# An antibody Fv against a NIL domain-containing protein

The target was a NIL domain-containing protein from Actinomycetota, possibly a single domain of it. The site was mostly helical, mixing charged side chains with hydrophobic patches. All outcomes here are predictions drawn from modeled complexes, and nothing was measured.

Target: MTTSQRLFVSFPEALVDRPMVYEIIKRFDVIPSIRRANVEEHSGWTILEISGEAQSIADSIAYLEELGCTVNQMEGDVLQG

Starting Fv: VH: DVQLQESGPSLVKPSQTLSLTCSVTGDVYIVGFWSWIRKFPGNRLEYMGYVGLSGRTSYNPSLKSRISITRDTSKNQYYLDLNSVTTEDTATYYCANGPLEYWGQGTLVTVSA VL: DIVLTQSPATLSVTPGNSVSLSCRASQSVRRALHWYQQKSHESPRLLIKYASERASGIPSRFRGRGRGTRFRLSINSVETEDFGMYFCQQDNRPNSTFGGGTKLEIK

Numbering runs sequentially along each chain. Binder residues carry HC (heavy chain) or LC (light chain), and unmarked residues are the target's.

## The light chain around Lys26 to Asp29

Round 1 combined LC R30F and LC D91E. LC Arg30 had lain along Arg27 to Asp29, hydrogen-bonded to Ser56 and paired with Asp59, while LC Asp91 held Arg27. The replacements yielded a looser predicted binder. No reliable placement emerged, but phenylalanine could not have reproduced arginine's polar bonds.

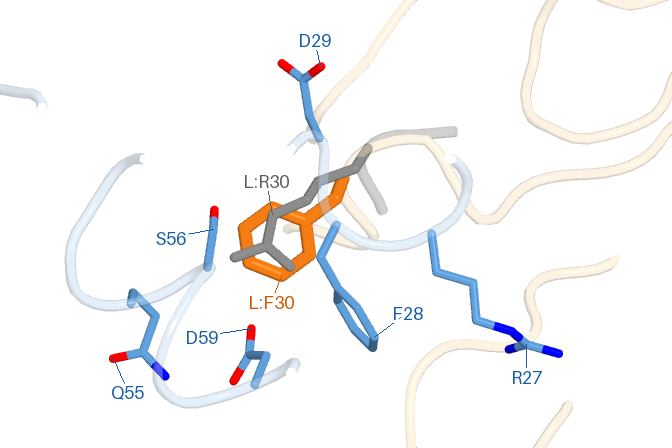
LC R30F near Arg27, Phe28, Asp29 and Asp59, with the old side chain gray, the new one orange and target residues blue. Here and below, any dashes link polar atoms that lie close in one sampled model; the text goes by what most predictions agree on, which may be fewer bonds.

Round 2 made LC V29E, LC R31A and LC P94N. LC Val29 had grazed Arg27, LC Arg31 had paired with Asp29 beside the like-charged Lys26, and LC Pro94 had no lasting contact. The set seemed to diminish predicted affinity sharply. The binding mode was uncertain, leaving the cause open.

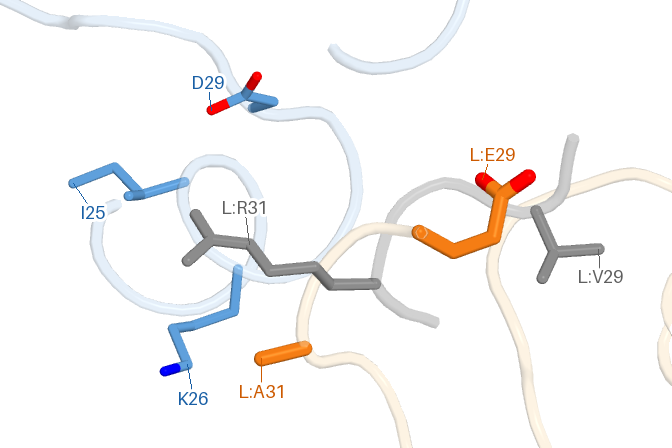
LC R31A and LC V29E near Ile25, Lys26 and Asp29.

Round 3 tried HC L53M and LC Y50T, where HC Leu53 had rested on Ala14 and Leu15, and LC Tyr50 on Lys26 and Arg27. Against the best design so far, computed binding was far worse. The complex was poorly defined, though threonine probably could not cover those long side chains as a ring did.

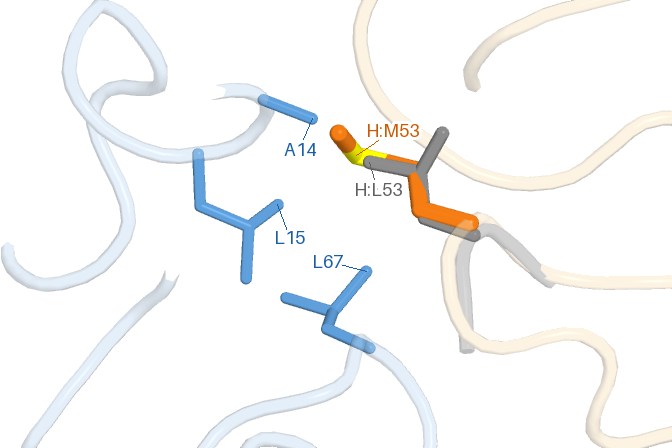
HC L53M near Ala14, Leu15 and Leu67, overlaid on the earlier design's pose.

Round 4 brought HC Y50L, LC R31M and LC D91E. The old residues had bonded to Glu66, Asp29 and Arg27, respectively. Together the replacements pushed predicted binding neither up nor down. HC Leu50 lost Glu66, but LC Met31 met Lys26 through packing and a backbone hydrogen bond, and LC Glu91 kept the Arg27 salt bridge. Gains may have offset losses, and this tolerance of LC D91E cast suspicion on LC R30F in round 1.

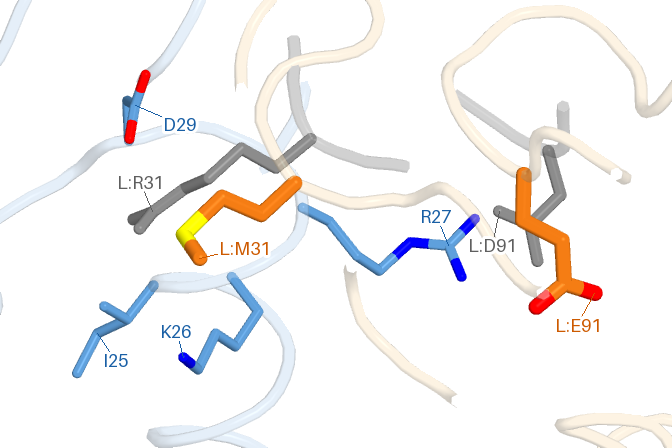
LC R31M and LC D91E near Lys26, Arg27 and Asp29.

## The heavy chain between Arg18 and Glu66

Round 5 combined HC G32S, HC L53G and LC D91G. HC Gly32 had brushed Arg18, HC Leu53 had covered Ala14 and Leu15, and LC Asp91 had held Arg27. Here predicted binding fell steeply. The geometry was unresolved, but removing both hydrophobic cover and a charge partner was a plausible cause.

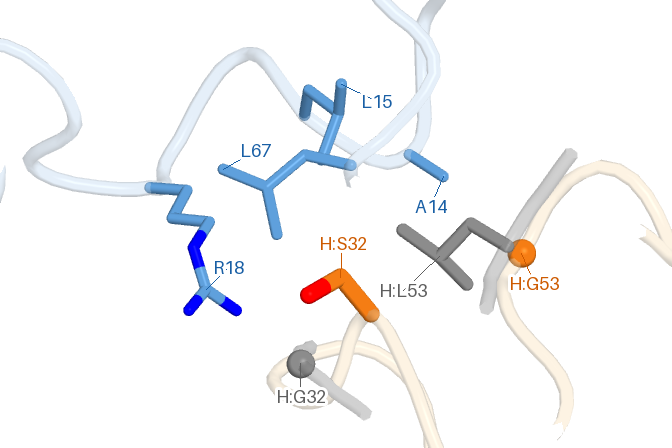
HC L53G and HC G32S near Ala14, Leu15 and Arg18, overlaid on the earlier pose.

Round 6 made HC G32K beside Arg18, HC F33L where the ring had touched Tyr63, Glu66 and Leu67, and LC D91N at the Arg27 salt bridge. These were predicted to be highly detrimental. No dependable arrangement was found. Adding a positive charge and removing a negative one may have suited the target's arginines poorly.

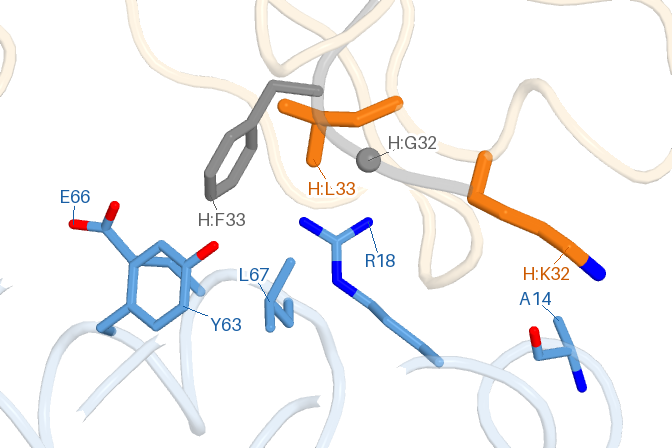
HC F33L and HC G32K near Arg18, Tyr63, Glu66 and Leu67, overlaid on the earlier pose.

Round 7 tried HC F33R, HC L53Y and HC G98D. The old residues had touched, in turn, the Glu66 helix, Ala14 and Leu15, and the edge of Arg18. The trio yielded a tighter predicted binder and was carried forward. HC Arg33 paired with Glu66, and HC Asp98 with Arg18 and Arg27. HC Tyr53 lay against Pro12, Leu67 and Gly68, bonding backbone to backbone with Glu66. Matched charges probably outweighed HC Arg33's closeness to Arg27, although no replacement was tested alone.

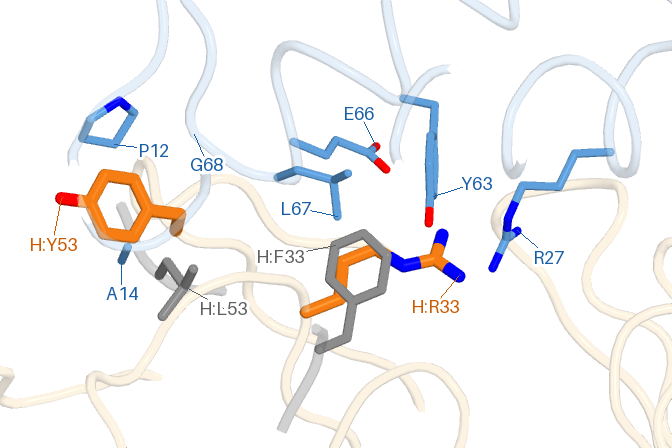
HC L53Y and HC F33R near Pro12, Arg27, Glu66 and Leu67.

## Both chains around Arg27 and Glu66

Round 8 brought HC G52A, HC D98N and LC Y50I. HC Gly52 had skimmed Glu66, and HC Asp98 had paired with Arg18 and Arg27. LC Tyr50 had spanned Tyr22, Glu23, Lys26 and Arg27, hydrogen-bonding to the last. Modeled affinity seemed to diminish greatly. The fit was uncertain, but losing the acid and the ring offered a likely explanation.

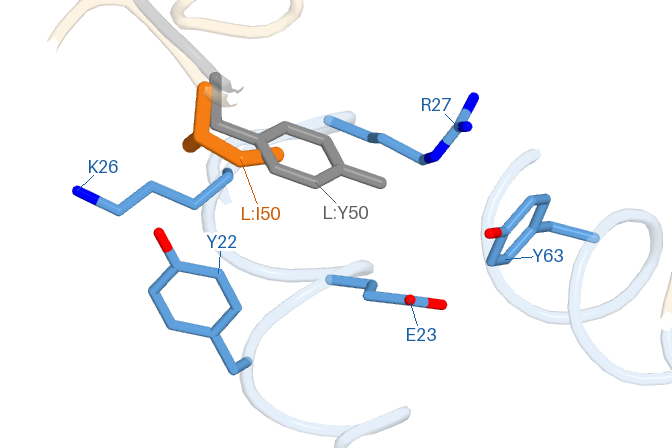
LC Y50I near Tyr22, Glu23, Lys26 and Arg27, overlaid on the earlier pose.

Round 9 replaced three tyrosines with HC Y29E, HC Y53R and LC Y50N. They had covered Ala14, the patch around Leu67, and the Lys26 helix, respectively. The prediction was far worse than for the best design so far. No trustworthy complex formed, perhaps because polar side chains replaced so much aromatic packing.

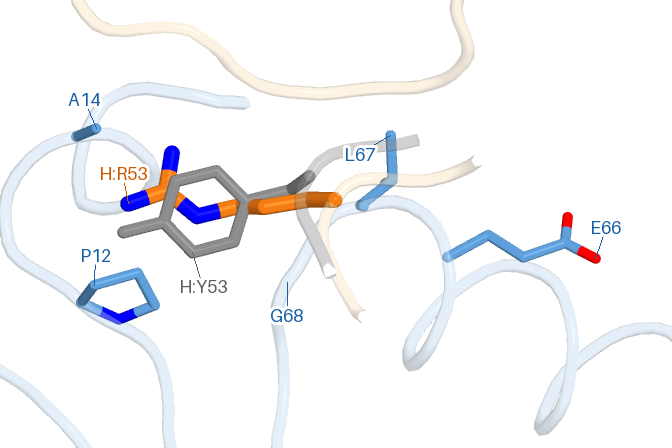
HC Y53R near Pro12, Glu66, Leu67 and Gly68.

Round 10 combined HC R33L, LC V29L and LC P94G. HC Arg33 had paired with Glu66, while LC Val29 only grazed Arg27 and LC Pro94 only grazed Glu66. The set pushed predicted binding far downward. Its contacts could not be established, though leucine could not have kept the salt bridge.

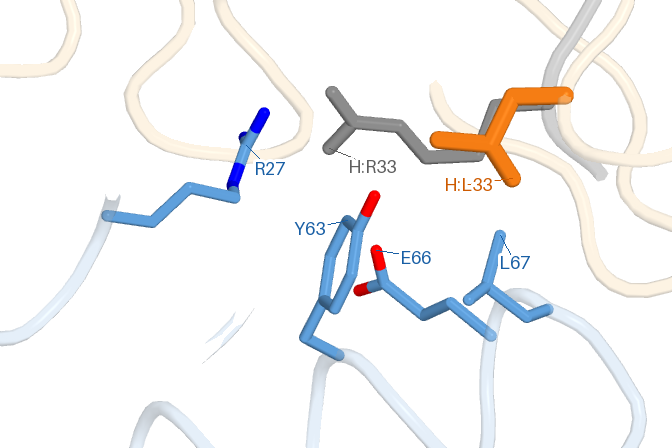
HC R33L near Arg27, Tyr63, Glu66 and Leu67.

Round 11 made HC D98E, at the partner of Arg18 and Arg27, and LC Y50R, at the ring over Lys26 and Arg27. Here computed binding dropped heavily. The model settled on no clear placement. The new arginine may have been repelled by those basic residues, or the longer acid may have fitted poorly.

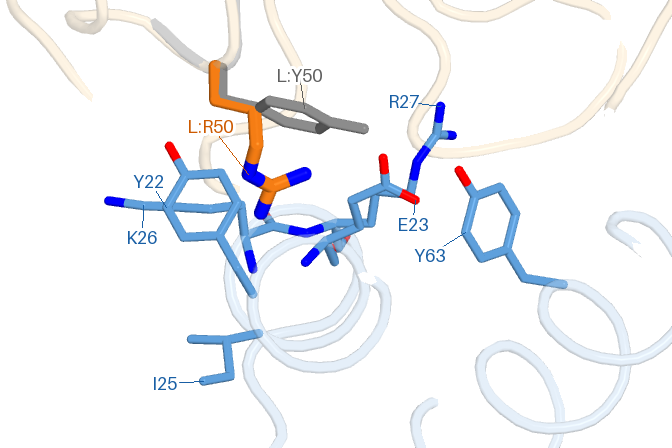
LC Y50R near Tyr22, Lys26 and Arg27, overlaid on the earlier pose.

Round 12 tried HC Y50L and HC Y53I, whose tyrosines had both hydrogen-bonded to Glu66, with HC D98S at the bridge to Arg18 and Arg27. The replacements were predicted to be detrimental. All three new residues made only glancing contact, and the lost polar bonds likely explained the decline.

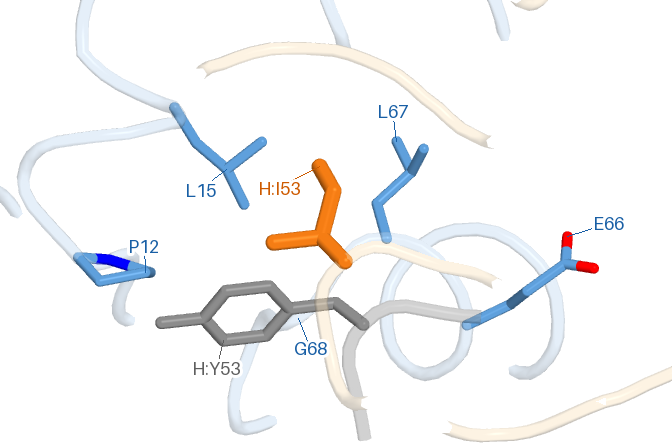
HC Y53I near Pro12, Leu15, Glu66 and Leu67.

## CDR-H2 and CDR-L3

Round 13 paired HC G52A with LC N92Y. HC Gly52 had skimmed Glu66, and LC Asn92 had skimmed Arg27 and Phe28. The pair yielded a much tighter predicted binder and became the best design so far. HC Ala52 nestled against Glu66, and LC Tyr92 against Arg27 and Phe28. HC Ser54 gained a backbone bond to Glu66 and LC Arg93 a salt bridge to Asp59, while HC Arg56 lost its bridge to Glu65. Filling both gaps probably helped, which suggested that round 8 had suffered from its other replacements.

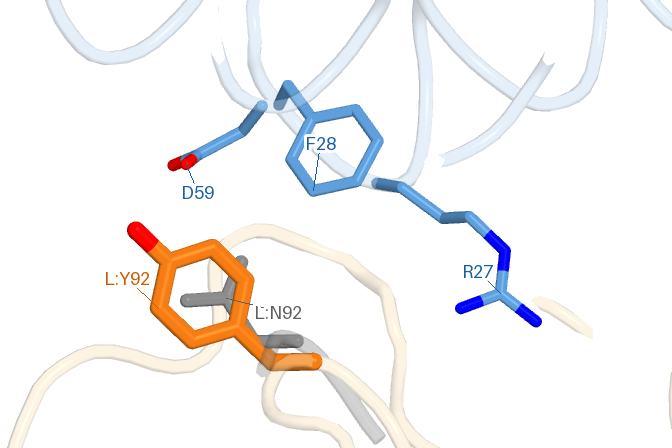
LC N92Y near Arg27, Phe28 and Asp59.

Round 14 brought HC Y29L, HC Y53G and LC P94R. HC Tyr29 had touched Ala14, HC Tyr53 had touched Leu67 and Gly68, and LC Pro94 had no stable partner. The set seemed to enhance predicted affinity and was kept. HC Leu29 made no lasting contact, HC Gly53 bonded to the Glu66 backbone, and LC Arg94 paired with the Glu66 side chain. These bonds may have outweighed the lost packing. Glycine at HC 53 had fared differently in round 5, so its companions probably mattered.

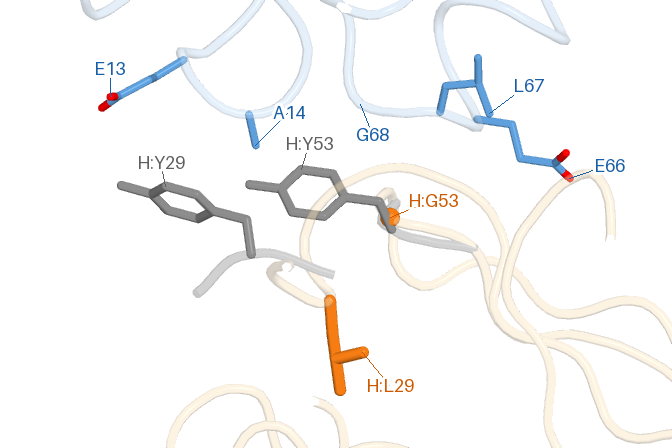
HC Y53G and HC Y29L near Ala14, Glu66, Leu67 and Gly68.

## CDR-H1 and CDR-L1

Round 15 made HC V31A and LC R31K. HC Val31 had rested on Ala14 and Leu15, and LC Arg31 on Lys26, with a backbone bond. Modeled binding was equivalent to the best design so far, which stayed in place. Both new residues kept those contacts, suggesting some latitude in side-chain size.

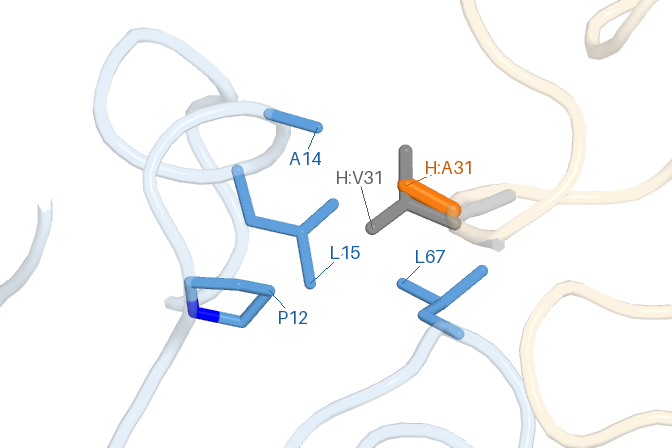
HC V31A near Pro12, Ala14, Leu15 and Leu67.

Round 16 revisited those contacts with HC V31M and LC R31Y, adding LC D91W at the Arg27 salt bridge. This pushed predicted binding steeply downward. HC Met31 additionally reached Pro12, and LC Tyr31 still held Lys26. LC Trp91 kept a backbone hydrogen bond to Arg27 but lost the charge pairing, the likeliest cost.

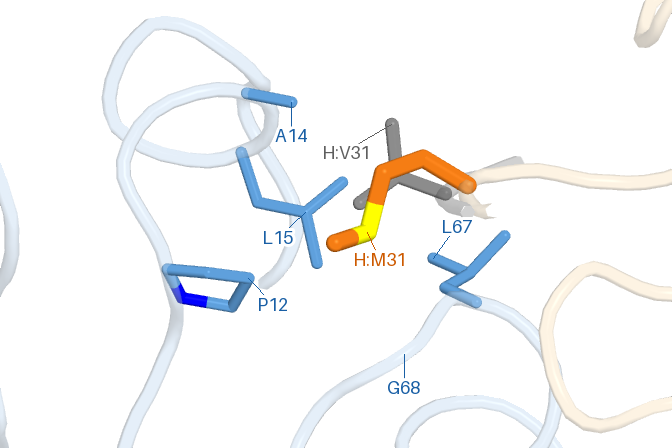
HC V31M near Pro12, Ala14, Leu15 and Leu67.

## What the target wants

The best design overall came from round 14, with a confidently modeled interface and far better predicted binding than the start. It carried HC Y29L, F33R, G52A, L53G and G98D, plus LC N92Y and P94R.

Final Fv: VH: DVQLQESGPSLVKPSQTLSLTCSVTGDVLIVGRWSWIRKFPGNRLEYMGYVAGSGRTSYNPSLKSRISITRDTSKNQYYLDLNSVTTEDTATYYCANDPLEYWGQGTLVTVSA VL: DIVLTQSPATLSVTPGNSVSLSCRASQSVRRALHWYQQKSHESPRLLIKYASERASGIPSRFRGRGRGTRFRLSINSVETEDFGMYFCQQDYRRNSTFGGGTKLEIK

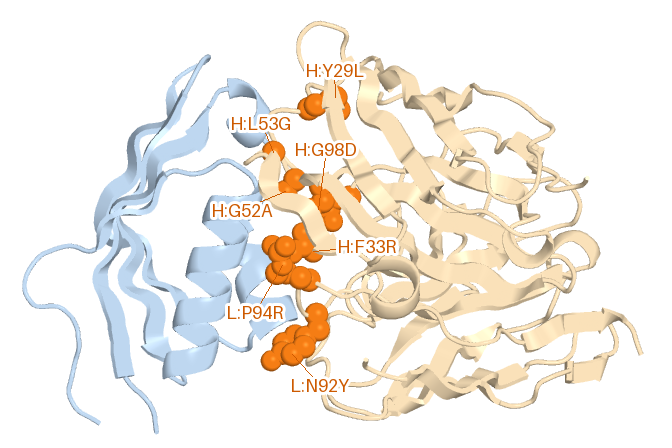
The final complex, with the target pale blue, the binder pale orange and side chains changed from the start as orange spheres.

The predictions favored surrounding Glu66 with arginines at HC 33 and LC 94, alongside small residues at HC 52 to 54 for close packing and backbone bonds. HC Tyr50 added a hydrogen bond, though its loss was once tolerated. On the basic side, they favored aspartate at HC 98 for Arg18, an acid at LC 91 for Arg27, and tyrosines at LC 50 and LC 92 flanking Arg27. Arginines at LC 30, 67 and 93 served Asp29 and Asp59, while a small hydrophobic residue at HC 31 sufficed for Ala14 and Leu15.

The predictions argued against removing either acid, replacing LC Tyr50 or putting leucine at HC 33. Each always accompanied a decline, but always alongside other replacements, so their individual costs remained inferences.